# Mutating an antibody Fv at the strand-and-loop surface of a cupin domain

The site examined here, on a cupin domain protein from Alphaproteobacteria, posed a problem of mixed chemistry. Acidic side chains lay alongside lysines, a tryptophan and short, glycine-containing turns. A binder had to accommodate both signs of charge, cover nonpolar surface and find hydrogen-bond partners for exposed backbone.

Target sequence: MKGFADDIEKLTEENDNFREVLYTGKSIQLVLMALKPGEEIGEEVHDDRDQFFRFETGSGEVWIDDVANQVKADDGVIVPAGAKHNVINTGSEPLRLYTIYGPPEHVEGTVHKTKAEADASHEHFDGRTTE

Starting antibody Fv: VH: EVQLVESGGGLVQPGGSLRLSCVASGFTFDDYNMNWVRQAPGKGLEWLSYITNDGDVTYYADSVKGRFTISRDNAKNSMYLQMNSLRAEDTAVYYCVRSGPPNLPGGAERALASWGQGTLVTVSS VL: DIVMTQSPLSLPVTPGEPASISCRSSQSLQRSEFNLLDWYLQKPGQSPQLLIYLASNRFSGVPDRFSGSGSGTDFTLKISRVEAEDVGVYYCMQTYYLLTFGQGTRLEIK

Here is the predicted structure of the unmutated complex.
């Protein structure tokens, strides 16, 4: 198996897709995200997984159980399983981040170019890993 | 008692620069986000800028983005507004404003809870 | 940009009577169960003061004759019995994306 070893900061900074799955392991999944100014991931709860976020550009908020947490480049956030959360670009530049789900949430290789495409999608992790 | 005292206002020519200061007392300054709000003579309120309690994140209204810079020095209990490329429409009273208490649900801390007396900036040739 | 529209712009009232001020936003201000809309009063010659936050919560020291209501795009500030000290300009402000004031409603005693 090759695994994944790359400059995640650079990949995140260059990403313009709303969501792009980079690597799907058995227990964790690495995903790039980018939000336009005023855009949000959307309120959700993941009962069965923790989610880590690392922000590389821009500024915004992560709401966890209705409390807003300000974020900017180099900040990290953990949303534990069962917590209601949302990620909101409150700034005027793209908010670029990578996120790690534990366990995987999305189908291996998924790319959503826009939030509208992501919202229209009904894909969910089907057990297929990158390797 | 919460006190916010603005200074640095005055007469300035178009294209000029001015730096406003706000000195805070009566509360733990670095627990609170801070704002600048202005009011042109005879006009309504316009929010301009916001800075987080630690100074790490700033936001600007489109009308001043690229020309104005908010900053703070928590060791001096002070907030600043650097205003460059001033225009006649920037003529206003400028208010230093403290946000609400931290860590409230629903983003309640964004409320503009405590206001200074304001300092007048006049941009005239 | 979120546009905030107040009505009426001028509101003459008789002391002791109720008053109602409307604020409408160009998009929903609801995030989760919260409506991100505040109300302010600027009395003549004074700095503005916070009255209501998150659409319906009275700020500390605000008399209970002031109440806020509404959700989504439509919000109302009510004064159950107007008093002489209530004269001034009332502003709504959204906090959903940045901060934007309405144009103001001038309340006057007639």
């Amino acid at each position: 198996m090759k695994g994944f070893a790359d400059d995640i900061e650079k990949l995140t900074e260059e990403n313009d897709n709303f969501r792009e799955v980079l690597y799907t392991g058995k227990s964790i999944q690495l995903v790039l995200m980018a939000l336009k100014p005023g855009e949000e991931i959307g309120e959700e709860v993941h009962d069965d997984r923790d989610q880590f976020f690392r922000f590389e550009t821009g500024s915004g908020e992560v709401w966890i159980d209705d409390v807003a947490n300000q974020v900017k480049a180099d900040d990290g956030v953990i949303v534990p399983a069962g917590a209601k959360h949302n990620v909101i670009n409150t700034g005027s530049e793209p908010l670029r981040l990578y996120t790690i789900y534990g366990p995987p949430e999305h189908v291996e290789g998924t790319v959503h170019k826009t939030k509208a495409e992501a919202d229209a999608s009904h894909e969910h992790f089907d057990g297929r890993t990158t390797e | 008692e919460v006190q916010l005292v603005e200074s640095g206002g005055g007469l300035v020519q178009p294209g000029g620069s001015l730096r406003l200061s706000c000195v805070a007392s009566g509360f733990t300054f670095d627990d609170y986000n801070m704002n600048w709000v202005r009011q042109a003579p005879g006009k309504g309120l316009e929010w301009l800028s916001y800075i987080t309690n630690d100074g790490d994140v700033t936001y600007y209204a489109d009308s001043v983005k690229g020309r104005f810079t908010i900053s703070r020095d928590n060791a001096k209990n002070s907030m600043y507004l650097q205003m460059n490329s001033l225009r006649a429409e920037d003529t206003a009273v400028y208010y230093c404003v403290r946000s609400g208490p931290p860590n409230l649900p629903g983003g309640a801390e964004r409320a503009l809870a405590s206001w200074g007396q304001g300092t007048l900036v006049t941009v005239s040739s | 940009d979120i546009v905030m529209t107040q009505s009426p712009l001028s509101l003459p009232v008789t002391p002791g009577e109720p008053a109602s001020i409307s604020c409408r936003s160009s998009q929903s201000l609801q995030r989760s169960e919260f409506n991100l809309l505040d109300w302010y009063l600027q009395k003549p010659g004074q700095s503005p003061q916070l009255l209501i936050y998150l659409a319906s919560n009275r700020f500390s020291g605000v008399p209970d004759r002031f109440s806020g209501s509404g959700s989504g795009t439509d919000f109302t500030l009510k004064i159950s019995r107007v008093e002489a000290e209530d004269v001034g300009v009332y502003y709504c402000m959204q906090t959903y994306y940045l901060l934007t004031f309405g144009q103001g409603t001038r309340l006057e005693i007639k």

Every structure below came from modelling, and every gain or loss was a computational estimate, not a measurement. Binder residues are marked HC (heavy chain) or LC (light chain) and numbered sequentially along each chain, without an antibody numbering scheme. Unmarked residues belong to the target.

In the starting model, CDR-H2 lay against Gln70, Lys72 and Thr90, while CDR-H3 reached Glu61 and Asp66. CDR-L1 met Trp63 and the charged residues Glu40, Glu43, Asp66 and Lys84, and CDR-L3 lay over Gly38, Thr90 and Gly91. Each mutant was built from, and compared with, the best design at that point, called the incumbent.

## CDR-H2 and the neighbouring loops

HC Asp56Glu + HC Leu104Gln scored above the starting design and became the incumbent. HC Asp56 had rested against Lys72, and the glutamate added a salt bridge to that contact, plausibly because its extra methylene brought the carboxylate within reach. HC Gln104 grazed Asp66, whereas the leucine had made no steady contact. The two contributions were not separated.

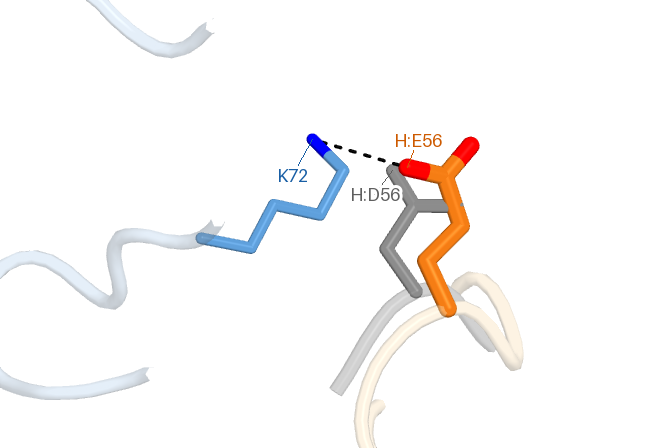
HC Asp56Glu beside Lys72, with the old side chain in gray, the new one in orange and target residues in blue. Throughout, dashed lines are the polar contacts of just the one model drawn; the description keeps to bonds found in a majority of the models.

HC Gly106Ser + LC Tyr96Arg scored far below the incumbent. HC Gly106 had formed a backbone-to-backbone hydrogen bond with Asp66, and LC Tyr96 a hydrogen bond with Glu40. The mutant could not be placed reliably on the target, so its contacts were unknown. Arginine might have complemented Glu40, but it may also have been repelled by LC Arg31, which already paired with that glutamate.

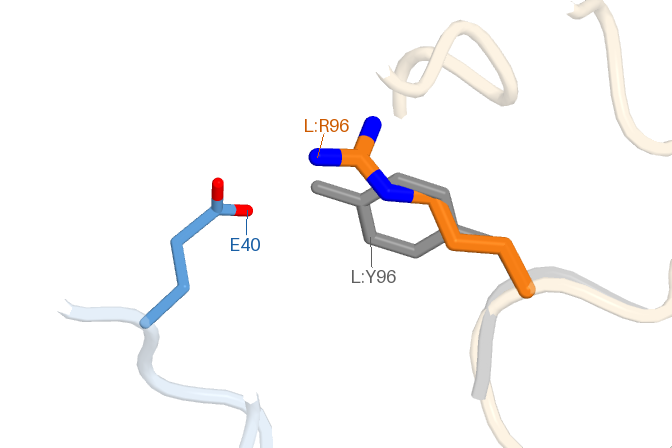
LC Tyr96Arg near Glu40, with the mutant superimposed on the earlier design's pose.

HC Thr52Ile + LC Phe59Ala was predicted to improve binding, and both mutations were retained. HC Ile52 lay against Gln70 as the threonine had, presumably offering more nonpolar surface to the glutamine's methylenes. LC position 59 had no steady target contact before or after. Elsewhere, LC Leu36 regained a contact with Trp63 seen in the starting model, while HC Glu56 lost its salt bridge to Lys72. That bridge was thus apparently dispensable.

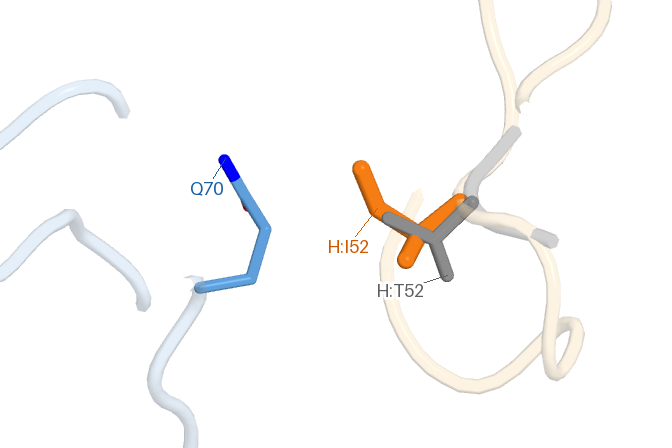
HC Thr52Ile next to Gln70.

Predicted binding was stronger with HC Arg110His + LC Leu98Phe, which became the next incumbent. The salt bridge from HC Arg110 to Glu61 gave way to a histidine hydrogen bond, and HC Glu109 no longer sat close to the like charge of Glu61. LC Leu98 had only brushed Thr90, whereas the phenylalanine settled against Gly91, where the absence of a side chain lets a flat ring approach the backbone. Reduced repulsion, better packing or both could have explained the gain.

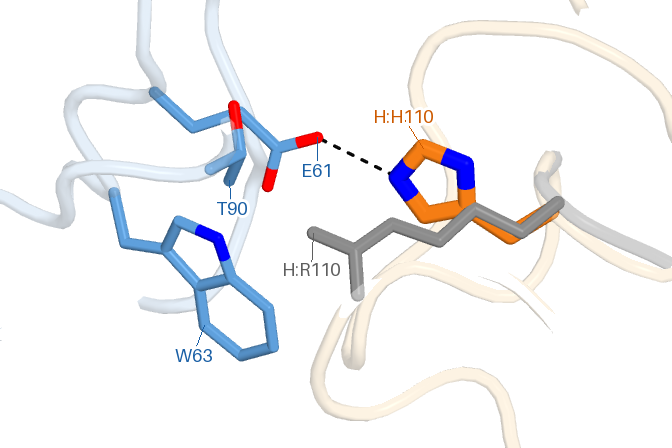
HC Arg110His with Glu61, Trp63 and Thr90.

HC Glu56Leu + LC Leu36Tyr was predicted to impair binding severely and was discarded. The original side chains had contacted Lys72 and Trp63, respectively, but the mutant gave no dependable model of the complex. Leucine removed a negative charge beside the lysine, and tyrosine may have been too large for the space next to the tryptophan.

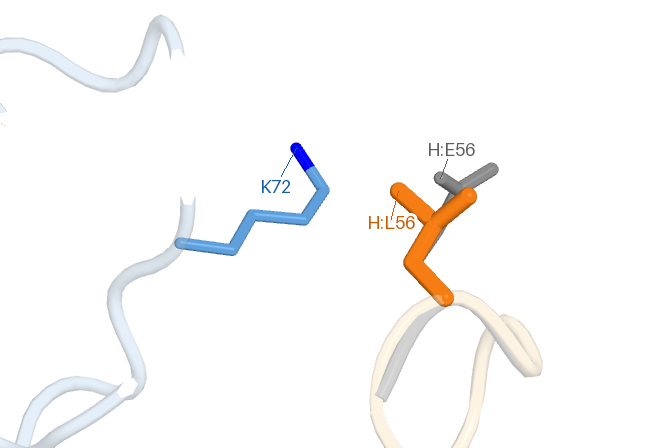
HC Glu56Leu near Lys72, overlaid on the earlier design's pose.

## HC Tyr59 and the CDR-H3 loop

HC Tyr59His + HC Gly107Glu scored far below the incumbent. HC Tyr59 had hydrogen-bonded to Ser59, Gln70 and Thr90 while covering Thr90 and Gly91; the shorter histidine kept only the Gly91 contact. HC Gly107 had lightly touched Trp63 and Asp66, and the glutamate leaned on Trp63 but brought its charge close to Glu61. LC Phe34 gained contact with Trp63, but the pairings of HC Ile52 with Gln70, LC Leu36 with Trp63 and LC Tyr96 with Glu40 disappeared, suggesting a wider disturbance.

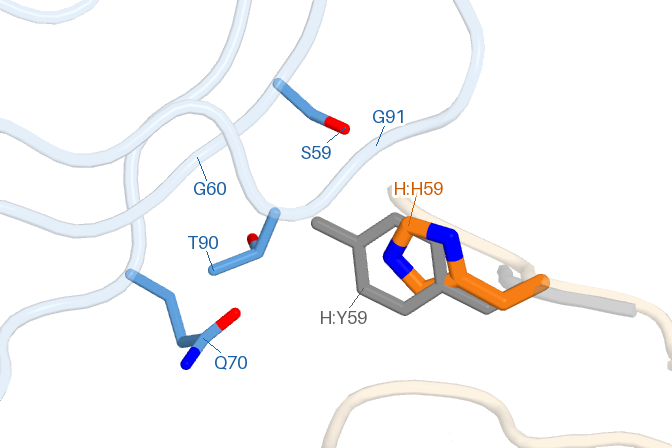
HC Tyr59His among Ser59, Gly60, Gln70, Thr90 and Gly91.

With HC Tyr59Arg + LC Ser32Lys, predicted binding was much weaker, and the binding orientation was uncertain. Besides exchanging the tyrosine's ring and hydroxyl for a flexible cation, the mutant removed a serine that had hydrogen-bonded to Glu43, Asp66 and Lys84. A lysine there might have suited the two acids, but it probably fitted poorly in so compact a network and beside Lys84.

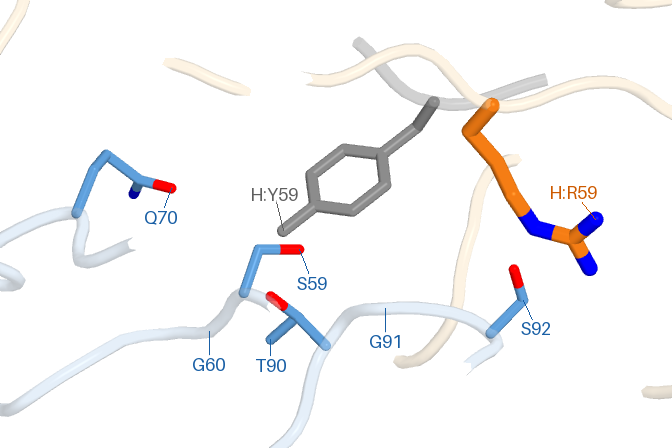
HC Tyr59Arg with Ser59, Gly60, Gln70 and Thr90 to Ser92.

HC Gly106Tyr + HC His110Phe also scored far lower, and no trustworthy complex emerged. Phenylalanine could not reproduce the hydrogen bond from HC His110 to Glu61. A tyrosine at HC position 106 may have crowded the backbone pairing with Asp66.

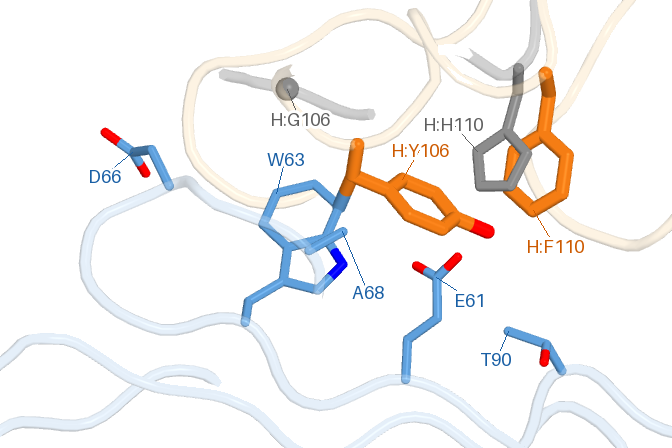
HC Gly106Tyr + HC His110Phe with Glu61, Trp63, Asp66, Ala68 and Thr90.

A large loss of predicted binding followed HC Tyr59Gln + HC Gly107Met. The glutamine preserved the hydrogen bond to Ser59 but none of the tyrosine's interactions with Gln70, Thr90 or Gly91. The methionine spread over Glu61, Trp63 and Ala68, while LC Leu36 lost contact with Trp63. Because glutamate at HC position 107 had coincided with the same loss, a side chain here may have competed with LC Leu36 for the tryptophan.

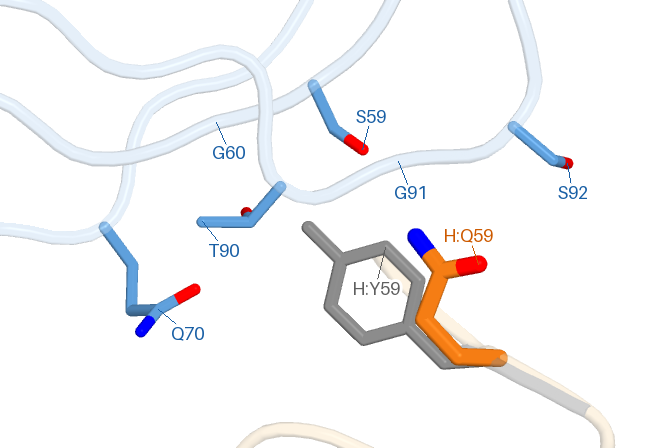
HC Tyr59Gln surrounded by Ser59, Gly60, Gln70 and Thr90 to Ser92.

HC Gly106Val + LC Ser32Gly scored below the incumbent, although by less than the preceding mutants. The valine kept the backbone hydrogen bond to Asp66 and added contacts with Trp63, Asp66, Val67 and Ala68, so a side chain could be accommodated at this position. LC Gly32, lacking the serine hydroxyl, lost the hydrogen bonds to Glu43, Asp66 and Lys84 and merely skimmed Glu43. HC Tyr59 also lost its bond to Gln70. The polar losses plausibly outweighed the extra packing.

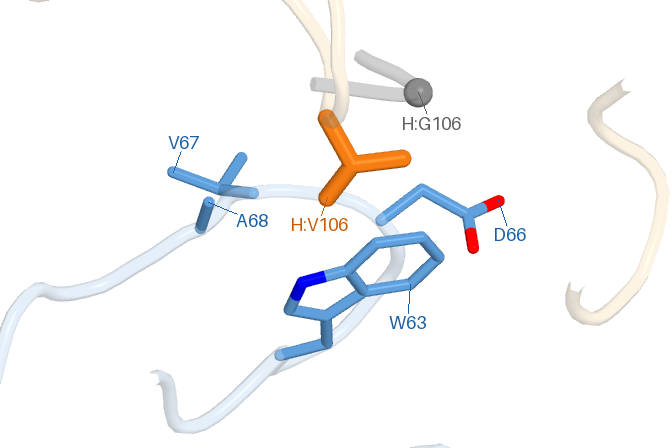
HC Gly106Val against Trp63, Asp66, Val67 and Ala68.

## CDR-L1, CDR-L3 and accompanying heavy-chain positions

HC Asn103Phe + LC Arg31Lys was predicted to impair binding greatly and yielded no reliable placement. HC Asn103 had made only marginal contact with Val67, whereas LC Arg31 had formed a salt bridge with Glu40 and lain against Trp63 and Ile88. Lysine kept the charge but lacked the flat guanidinium group, which suits aromatic surfaces. The bulky phenylalanine could also have altered CDR-H3.

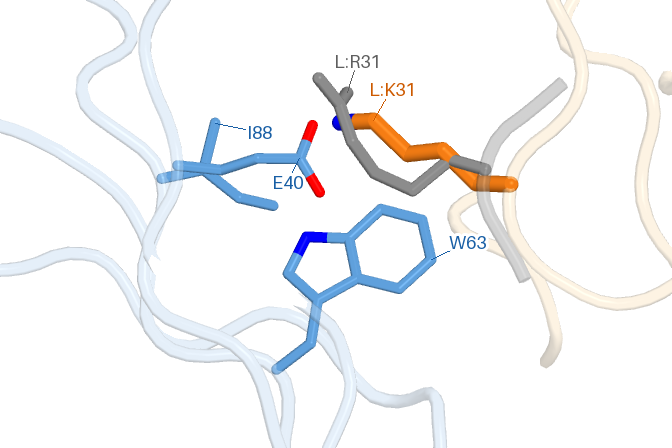
LC Arg31Lys with Glu40, Trp63 and Ile88, placed on the earlier design's pose.

Predicted binding was far weaker for HC Glu56Asp + LC Tyr97Asp, whose complex was poorly defined. LC Tyr97 had covered Pro37, Gly38 and Thr90 and hydrogen-bonded to the Gly91 backbone; a short, charged aspartate was unlikely to do both. The HC mutation restored the starting residue beside Lys72, which made the tyrosine's removal the likelier cause.

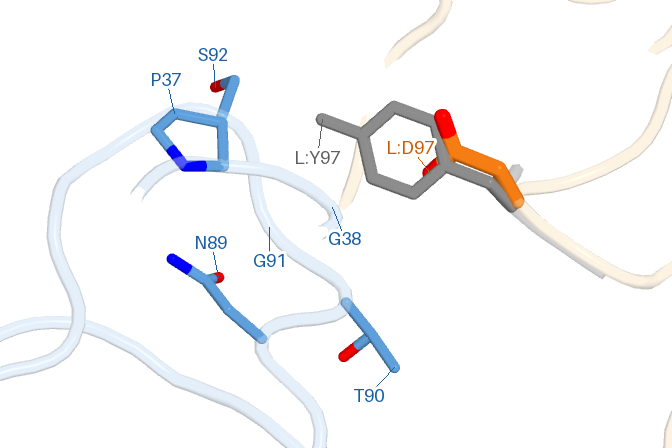
LC Tyr97Asp with Pro37, Gly38 and Asn89 to Ser92, superimposed on the earlier design's pose.

HC Gln104Ala + LC Tyr97Thr scored far below the incumbent, again without a credible docked structure. HC Gln104 had only grazed Asp66 and Val67, though it may have helped shape its loop. Threonine retained a hydroxyl, but probably lacked the reach and breadth with which LC Tyr97 had spanned the two target loops.

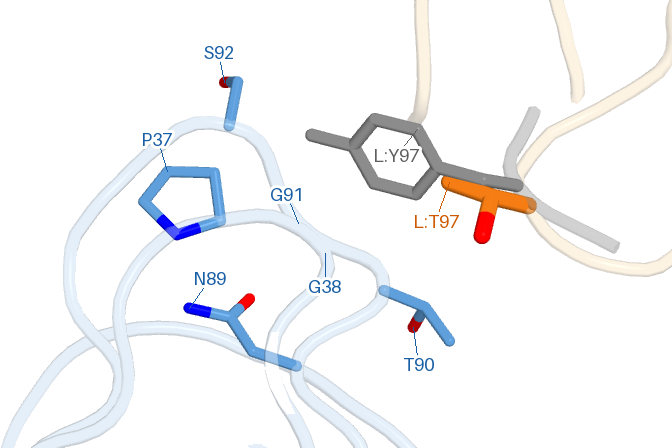
LC Tyr97Thr with Pro37, Gly38 and Asn89 to Ser92.

LC Arg31Tyr + LC Glu33Asn was predicted to impair binding sharply, and its position on the target was unresolved. The mutations removed the charges that had formed salt bridges with Glu40 and Lys84, respectively. Asparagine also eliminated the like-charge pairing of LC Glu33 with Asp66, and tyrosine offered a ring to Trp63, but any such benefit appeared insufficient.

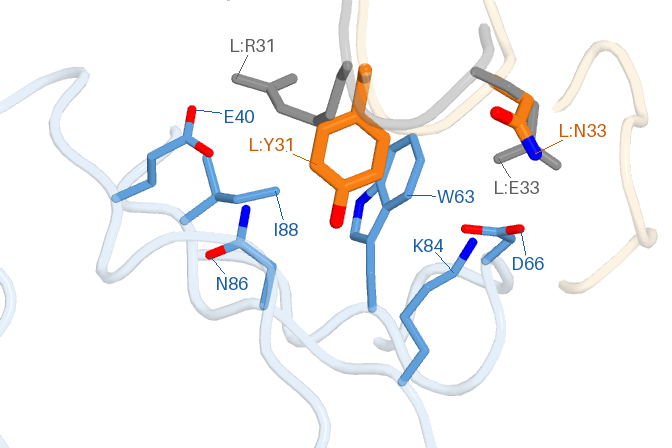
LC Arg31Tyr + LC Glu33Asn with Glu40, Trp63, Asp66, Lys84, Asn86 and Ile88, overlaid on the earlier design's pose.

For LC Arg31Thr + LC Tyr97Trp, predicted binding was much weaker and no convincing complex was obtained. Threonine was neutral and probably too short to bridge Glu40, Trp63 and Ile88. Tryptophan preserved aromatic character, but its wider ring and differently placed donor may not have matched the Gly91 backbone. Either mutation could have been responsible.

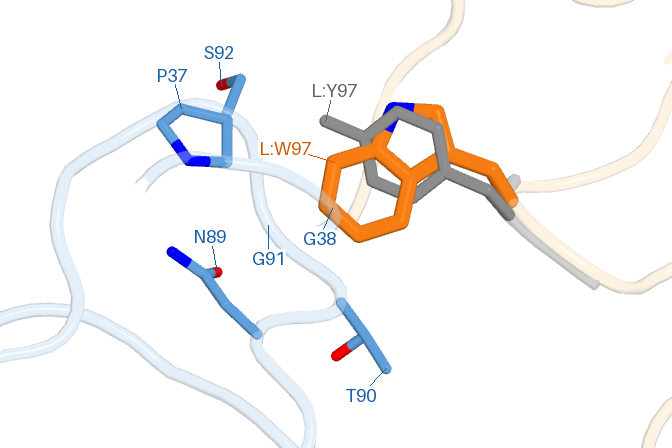
LC Tyr97Trp with Pro37, Gly38 and Asn89 to Ser92, set onto the earlier design's pose.

HC Gly107His + LC Tyr97Leu scored far below the incumbent and could not be positioned with confidence. Histidine added bulk where the glycine had just touched Trp63 and Asp66. Leucine offered nonpolar surface to Pro37, but had no group to replace the tyrosine hydroxyl.

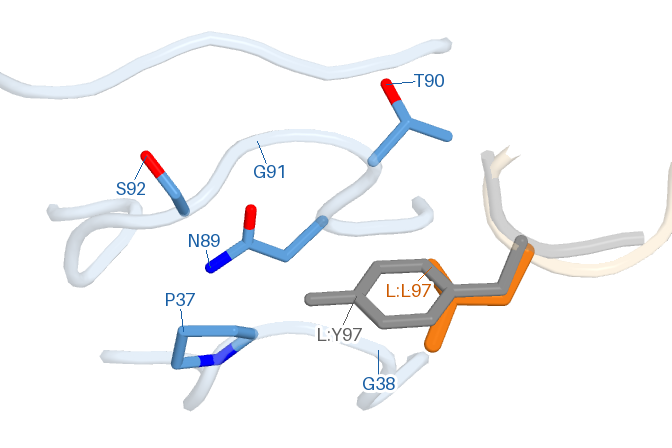
LC Tyr97Leu with Pro37, Gly38 and Asn89 to Ser92.

## The resulting interface

The best design carried HC Thr52Ile + HC Asp56Glu + HC Leu104Gln + HC Arg110His + LC Phe59Ala + LC Leu98Phe. It scored far above the starting design, and its interface was modelled with confidence.

Final sequence: VH: EVQLVESGGGLVQPGGSLRLSCVASGFTFDDYNMNWVRQAPGKGLEWLSYIINDGEVTYYADSVKGRFTISRDNAKNSMYLQMNSLRAEDTAVYYCVRSGPPNQPGGAEHALASWGQGTLVTVSS VL: DIVMTQSPLSLPVTPGEPASISCRSSQSLQRSEFNLLDWYLQKPGQSPQLLIYLASNRASGVPDRFSGSGSGTDFTLKISRVEAEDVGVYYCMQTYYFLTFGQGTRLEIK

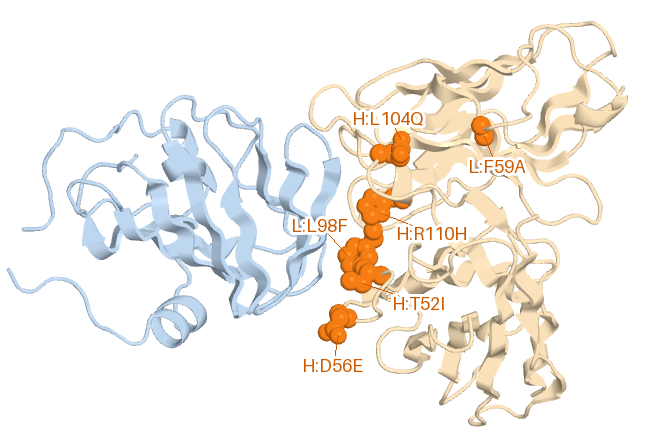
The whole final complex, with the target in pale blue, the binder in pale orange and side chains that differ from the start as orange spheres.

Because mutations always came in pairs, the preferences at individual positions remained inferences. The predictions favored tyrosines at HC 59 and LC 97, combining ring packing with hydrogen bonding on either side of Thr90 and Gly91. They also favored arginine at LC 31 across Glu40, Trp63 and Ile88, and a small hydroxyl at LC 32 among Glu43, Asp66 and Lys84. Every mutant that altered one of these positions scored lower.

Around this core, the favored arrangement had glutamate at LC 33 for Lys84, tyrosine at LC 96 for Glu40, leucine at LC 36 against Trp63, and glycines at HC 106 and HC 107 beside Asp66. The gains accompanied moderate substitutions: isoleucine at HC 52 against Gln70, glutamate at HC 56 beside Lys72, histidine at HC 110 for Glu61 and phenylalanine at LC 98 over Gly91. The predictions argued against placing an acid near Glu61, crowding Trp63, removing the CDR-L1 salt bridges, or trading established hydrogen bonds for extra bulk.